Nanobody mutations against a Lentzea transcriptional activator domain-containing protein

A helical surface that mixes aliphatic and charged side chains sets a binder two tasks: covering the nonpolar groups, and leaving the charged ones with water or a polar partner. Here that surface belongs to a transcriptional activator domain-containing protein from Lentzea, and the binder is a 126-residue nanobody. All structures and effects come from computation, not from experiment.

The target, possibly one domain of the full protein: MCEAEITEVRARYVHNLLALGELRLVTADPVQAWRLADRALRLEPFEPRGHRLALAAALRARNPQRTAETRARVLDSLRQLGVRPDPATEILLRQSVSS

The starting nanobody: EVQLQASGGGLVQAGGSLRLSCAASGRISSTYVMAWFRQAPGKEREFVTAIVWSSGVTSYTDSVKGRFTISRDNAKNTVYLEMNSLKPEDTAVYYCATVDIYGADNILRPEEYKYWGQGTQVTVSS

In silico complex, binder last:
């Protein structure tokens, strides 16, 4: 399998993890939503959709330690890229501080 | 602002089929859930089905699984509900609704939804 095909397979798997995680988030299962986001981010650490899902899931689970860990992970990823968060991610980051 | 227009209701005999449409005007974020609810006379509004806009992942209430199919058309900002093998118990006003996934804890609950369309009547005669 060439590098382009491996990248495509990984991207599709990450997409599926995030899609399932988003459904779990809105069906009152934020713990599993977080676990699916965590798995996605282990494969694609810089994926903004994964950052948002992980933050939202941690917040909704009302888990302060996991929220802080997730916030730190997301901020570290943004720092490594040298970028600012998109507006949706920024909102979730702000919410993660006040929890 | 999102405005929703539900259409396609009508009178059909048991065992028949109908296709409902819900057209959205305004900008739909990729993180929105589009859902169908229904309300029979004297009953509370109940969840039927939903689709997550970006992923196409769907959820169905048990009583419609295998008979109803939700789908989306991104180009037309429209969701569809294909209803097959209709039963008199499916008689209701059908509503479409939408909410951002980050603004909803449980998409089964109608109070979670921010924008609602006008209903379209579905009547299934025995």
């Amino acid at each position: 399998m060439c590098e382009a095909e491996i990248t495509e397979v990984r991207a599709r798997y990450v997409h599926n993890l995030l899609a399932l995680g988003e459904l779990r988030l809105v069906t009152a299962d934020p713990v599993q939503a977080w676990r699916l986001a965590d798995r996605a981010l282990r494969l694609e650490p810089f994926e903004p959709r994964g950052h948002r899902l992980a933050l939202a899931a941690a917040l909704r689970a009302r888990n302060p330690q996991r929220t802080a860990e997730t916030r730190a992970r997301v901020l570290d990823s943004l720092r490594q890229l040298g970028v600012r968060p998109d507006p949706a991610t920024e909102i979730l980051l702000r919410q993660s501080v006040s929890s | 602002e999102v405005q929703l227009q539900a259409s396609g209701g009508g009178l059909v005999q048991a065992g028949g089929s109908l296709r409902l449409s819900c057209a959205a005007s305004g900008r739909i974020s990729s993180t929105y859930v589009m859902a169908w609810f229904r309300q029979a006379p004297g009953k509370e509004r109940e969840f039927v089905t939903a689709i997550v806009w970006s992923s196409g992942v769907t959820s169905y209430t048990d009583s419609v699984k295998g008979r109803f199919t939700i789908s989306r058309d991104n180009a037309k900002n429209t969701v569809y509900l294909e209803m097959n093998s209709l039963k008199p118990e499916d008689t209701a006003v059908y509503y479409c609704a939408t909410v951002d996934i980050y603004g909803a804890d449980n998409i089964l609950r109608p109070e979670e939804y921010k924008y609602w369309g006008q209903g379209t009547q579905v009547t299934v005669s025995s």

Numbering is sequential along each chain and follows no antibody scheme. Mutations are always in the binder. Each design is made from and compared with the working design, the best so far, which is initially the starting nanobody.

As a result of A104→Y in CDR3, predicted affinity decreases sharply. A104 hydrogen-bonds to target R60 through its backbone, whereas the tyrosine variant cannot be placed reliably on the target. The ring may be too large for this spot, and the mutation is dropped.

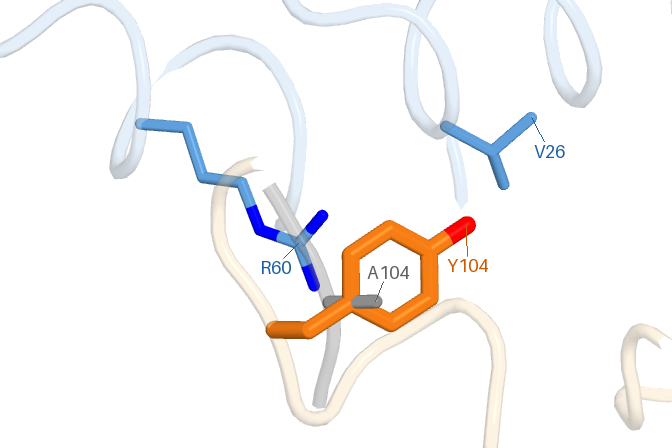
A104→Y near target V26 and R60, with the old side chain gray, the new one orange and target residues blue. The close-ups each come from a single predicted structure, whose polar contacts are dashed; some don't hold up in repeat predictions, and the text doesn't count them.

Predicted binding after I101→L in CDR3 is improved. The isoleucine rests against target E22 and V26 and makes a backbone hydrogen bond to R60, while the leucine only grazes these residues and target L25. The lighter contacts do not explain the gain. L101 enters the working design.

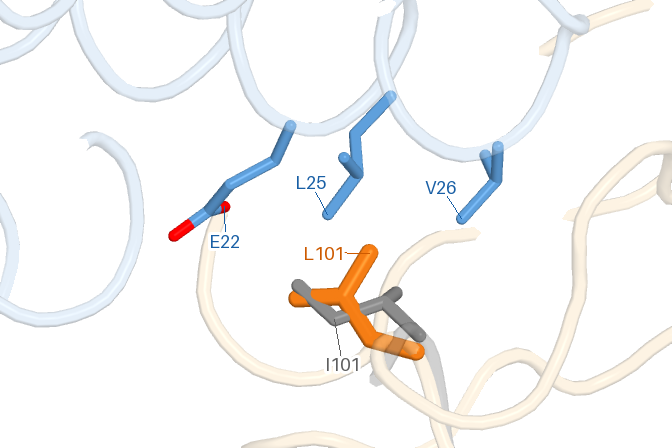
I101→L beside target E22, L25 and V26.

When it comes to S55→G in CDR2, modelled binding stays about where it was. Serine sits against target A19, while glycine just brushes H15, A19 and R49. Binder V52 gains contact with target L23, which may compensate. The working design keeps S55.

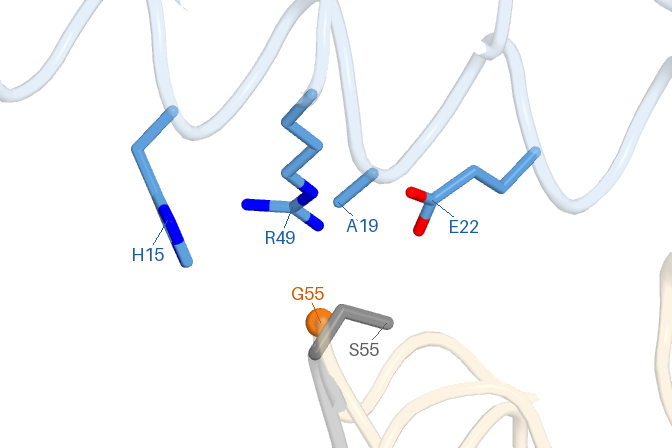
S55→G with target H15, A19, E22 and R49.

The V52→I variant is predicted to bind the target better. Valine at this CDR2 position hardly reaches target E22, but isoleucine lies against both E22 and L23. Its extra carbon plausibly fills a gap and buries more nonpolar surface. I52 is carried forward.

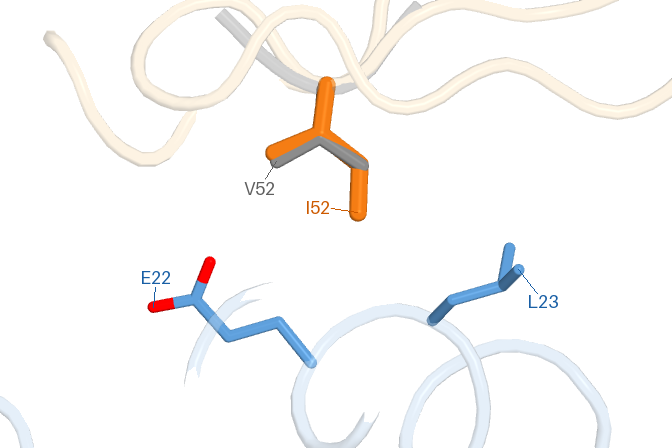
V52→I beside target E22 and L23.

Once A104→L and I107→M are made together in CDR3, binding is expected to increase. L104 keeps the backbone hydrogen bond to target R60 and adds nonpolar contact with V26. M107, like the isoleucine, covers target V26 and T27 and bonds backbone to backbone with V26. Binder V57 loses contact with target A19. This design alone cannot divide the credit, and both mutations join the working design.

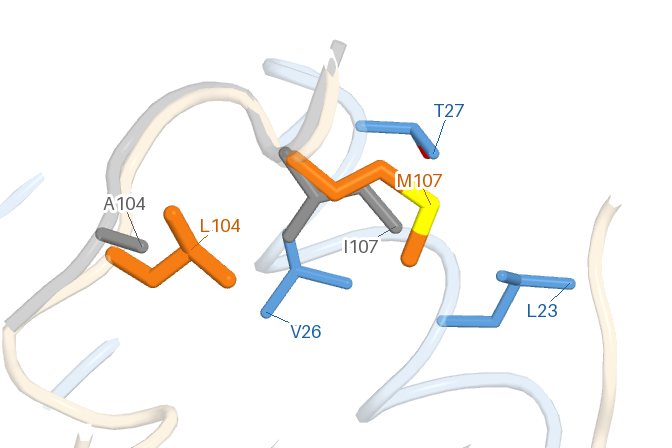
A104→L and I107→M with target L23, V26 and T27.

As a result of the reversion L104→A, predicted affinity decreases. The backbone bond to target R60 survives, but the contact with V26 goes, as does a hydrogen bond from binder Y102 to target R52. Since M107 stays, this isolates a contribution from the leucine, probably through covering V26. L104 is retained.

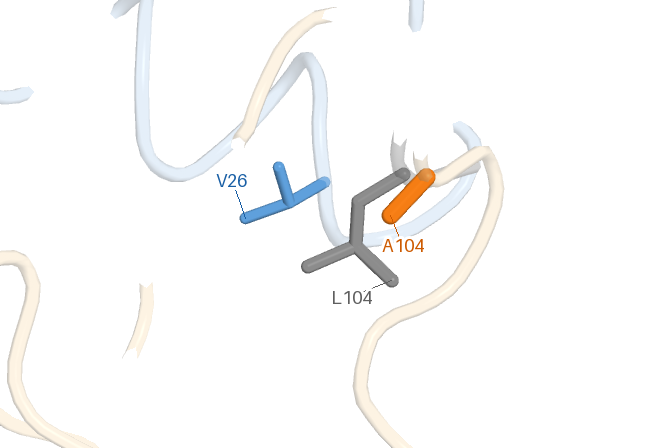
L104→A beside target V26.

Computed binding after L104→Y is greatly reduced. Like leucine, tyrosine meets target V26 and bonds to R60 through its backbone. Binder Y102 loses its hydrogen bond to target R52, while binder V57 and L101 gain contacts. These shifts hardly explain so large a drop, though tyrosine's repeated poor showing suggests a shape mismatch. Leucine stays.

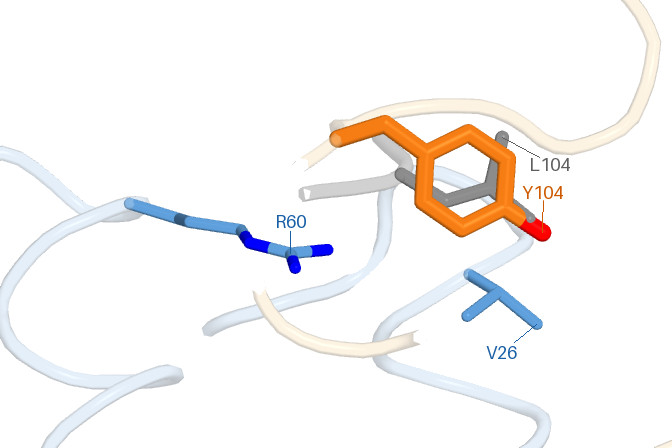
L104→Y with target V26 and R60.

When it comes to I52→R, predicted binding gets much worse. Isoleucine fits against target E22 and L23, whereas the arginine variant has no dependable modelled placement. Arginine can pair with glutamate, but a long, charged side chain probably fits poorly in this space. I52 remains.

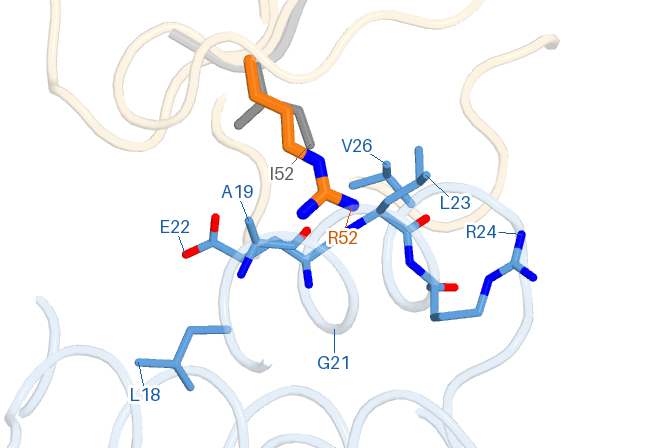
I52→R, laid onto the earlier design's pose, among target residues including A19, E22, L23 and V26.

The variant with S55→G and L104→A is predicted to bind worse. Glycine loosens the contact with target A19, and alanine gives up V26 while keeping the backbone bond to R60. Binder Y102 also loses its hydrogen bond to target R52 and its contact with L92. The earlier single mutations point to L104→A as the likelier cause. Neither is kept.

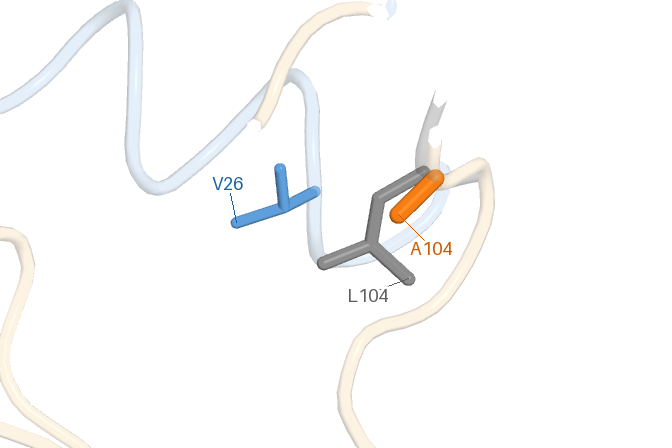
The L104→A mutation of this pair, beside target V26.

Once the reversion L101→I is made, binding is expected to stay about level. Leucine now leans on target E22; isoleucine reaches both E22 and V26, and binder S54 gains a hydrogen bond to target R49. Leucine's earlier advantage does not recur, so it may depend on the surrounding residues. The working design keeps L101.

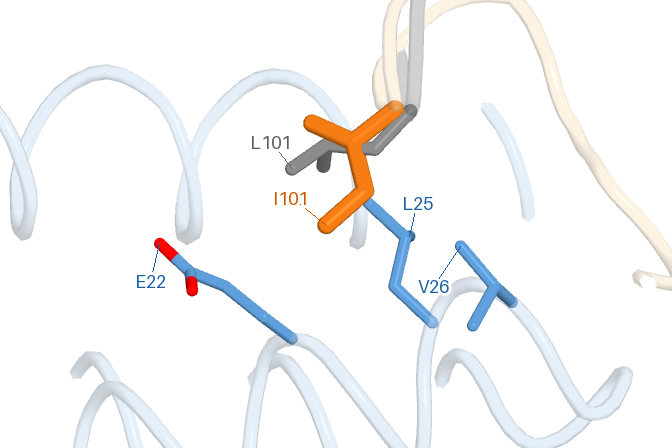
L101→I with target E22, L25 and V26.

As a result of V33→P in CDR1 and V57→T in CDR2, modelled affinity falls steeply. Position 33 loses its faint contact with target V26, while threonine meets target L23 as valine does. Binder M107 comes away from target T27. Proline may distort the backbone, or threonine's hydroxyl may suit the nonpolar neighbour poorly. The effects cannot be separated, and both mutations are dropped.

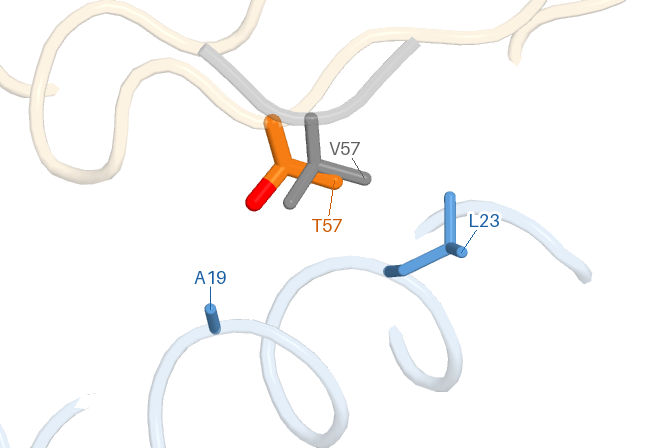
V57→T beside target A19 and L23.

Predicted binding after L108→Y in CDR3 is essentially unchanged. Leucine has no lasting contact with the target, whereas tyrosine reaches target T27. Added contact at what seems to be the rim of the interface brings no evident benefit, and L108 stays.

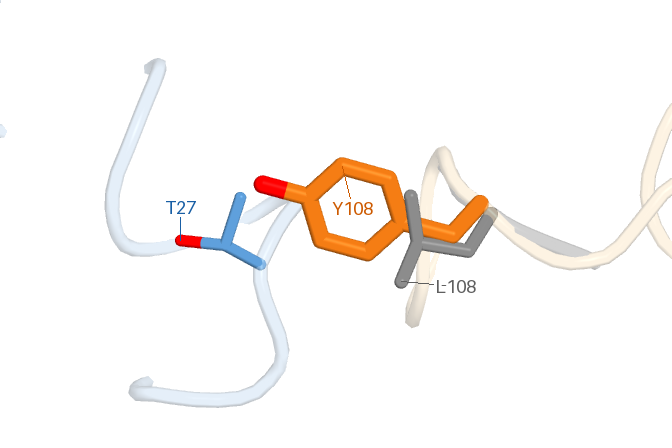
L108→Y beside target T27.

When it comes to Y102→W with D105→P in CDR3, computed binding gets far worse. Tryptophan keeps tyrosine's contacts with target L25, R52, A56 and R60 and adds L53, but loses L92 and the hydrogen bond to R52. Proline preserves the backbone bond to target A28 but gives up aspartate's packing and salt bridge with R60. Either the larger ring or a constrained loop could be responsible, and neither is adopted.

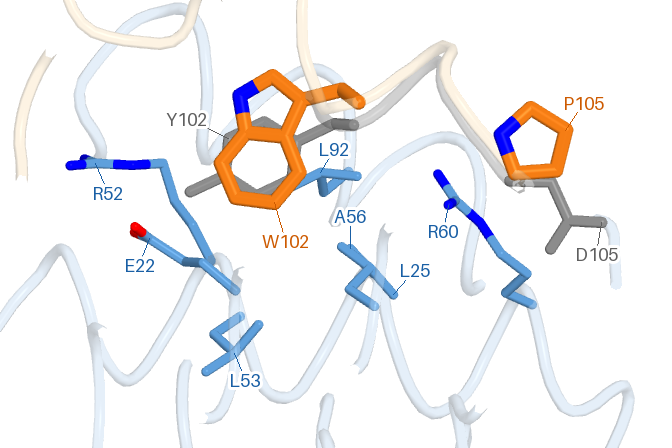
Y102→W and D105→P among target residues including L25, R52, L53, A56, R60 and L92.

The G103→D variant is predicted to bind about as well as the working design. Both residues at this CDR3 position only skim target R60. No salt bridge forms, which suggests that a nearby opposite charge is not enough without suitable geometry. G103 is retained.

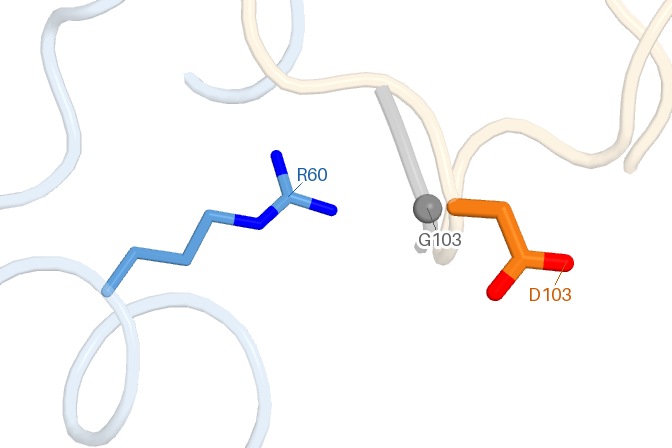
G103→D near target R60.

Once L104→K and D105→V are combined, binding is expected to decrease greatly. Lysine loses leucine's contact with target V26 and scarcely reaches R60. Valine takes over the V26 contact and a backbone bond to R60, but aspartate's salt bridge and its bond to target A28 disappear. Placing a charge beside nonpolar V26 may rearrange the loop, although neither mutation is isolated. Both are discarded.

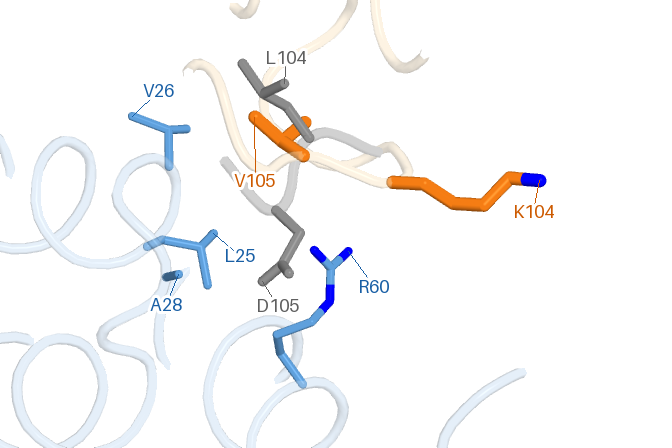
L104→K and D105→V with target L25, V26, A28 and R60.

As a result of G103→D with D105→Q, predicted affinity holds. D103, like glycine, only grazes target R60. Glutamine keeps the backbone bond to target A28 and still lies against R60, without the salt bridge. Binder Y102 loses its hydrogen bond to target R52. Neither lost interaction appears essential here, though D103 may offset the missing charge. The working design is unchanged.

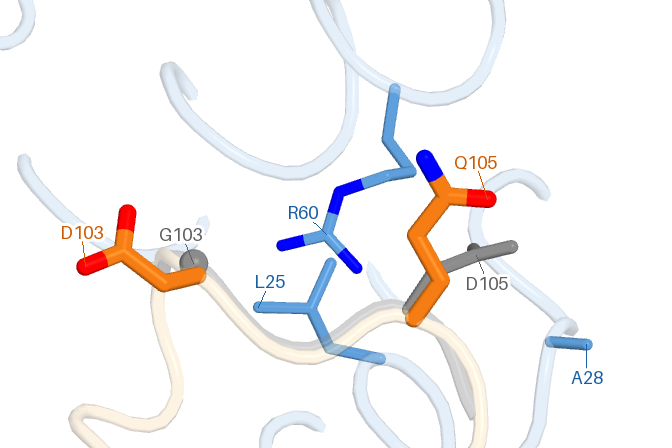
G103→D and D105→Q with target L25, A28 and R60.

Modelled binding after L104→W is severely reduced. Leucine covers target V26 and bonds to R60 through its backbone, while no trustworthy arrangement emerges for the tryptophan variant. Together with the tyrosine designs, this suggests that large aromatic rings fit poorly here. L104 stays.

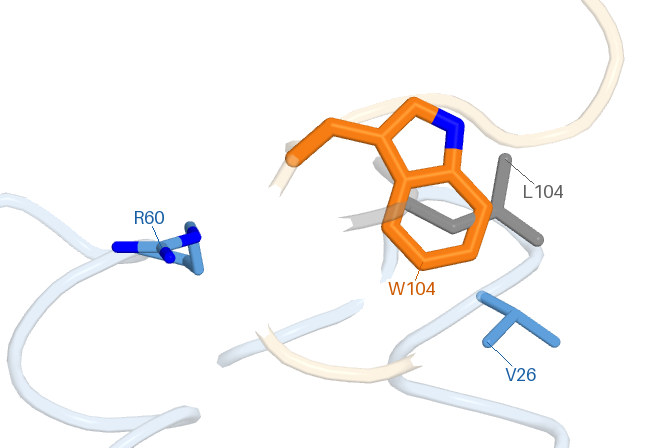
L104→W near target V26 and R60.

When it comes to L101→W, predicted binding gets much worse. Leucine rests on target E22, while tryptophan also spreads over L25, V26, L53 and A56 and makes a backbone bond to R60. Binder Y102 loses its contact with target L25, so the indole may be intruding on its neighbour's space. The mutation is dropped.

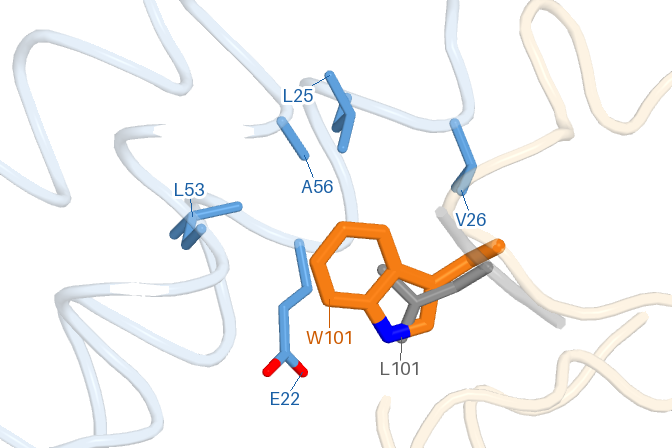
L101→W with target E22, L25, V26, L53 and A56.

The best design overall carries V52→I, I101→L, A104→L and I107→M. It is predicted to bind far better than the starting nanobody, with moderate confidence in the modelled interface.

Its sequence: EVQLQASGGGLVQAGGSLRLSCAASGRISSTYVMAWFRQAPGKEREFVTAIIWSSGVTSYTDSVKGRFTISRDNAKNTVYLEMNSLKPEDTAVYYCATVDLYGLDNMLRPEEYKYWGQGTQVTVSS

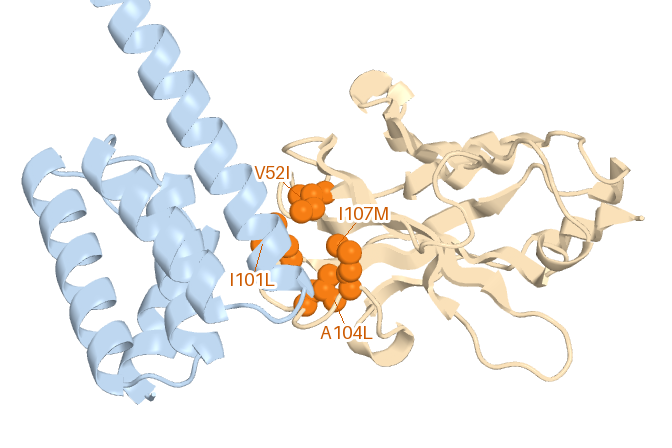
The whole final complex, with the target pale blue, the binder pale orange and side chains that differ from the start as orange spheres.

The predictions favor medium-sized aliphatic side chains over the target's E22 to T27 stretch. The clearest cases are binder I52 against target E22 and L23, and binder L104 on target V26. Leucine or isoleucine serves at binder position 101. Binder M107 covers target V26 and T27, though its advantage over isoleucine is unproven. Binder Y102 lies across target L25, R52, A56 and L92, and the CDR3 backbone hydrogen-bonds to target V26, A28 and R60. Binder position 105 accepts aspartate, or glutamine alongside D103, both of which stay against target R60.

The predictions disfavor large aromatics at binder positions 101 and 104, alanine at 104 and arginine at 52. They also disfavor V33→P with V57→T, Y102→W with D105→P, and L104→K with D105→V, each judged only as a pair. Overall they favor a close aliphatic fit that preserves the CDR3 backbone bonds over added bulk or charge.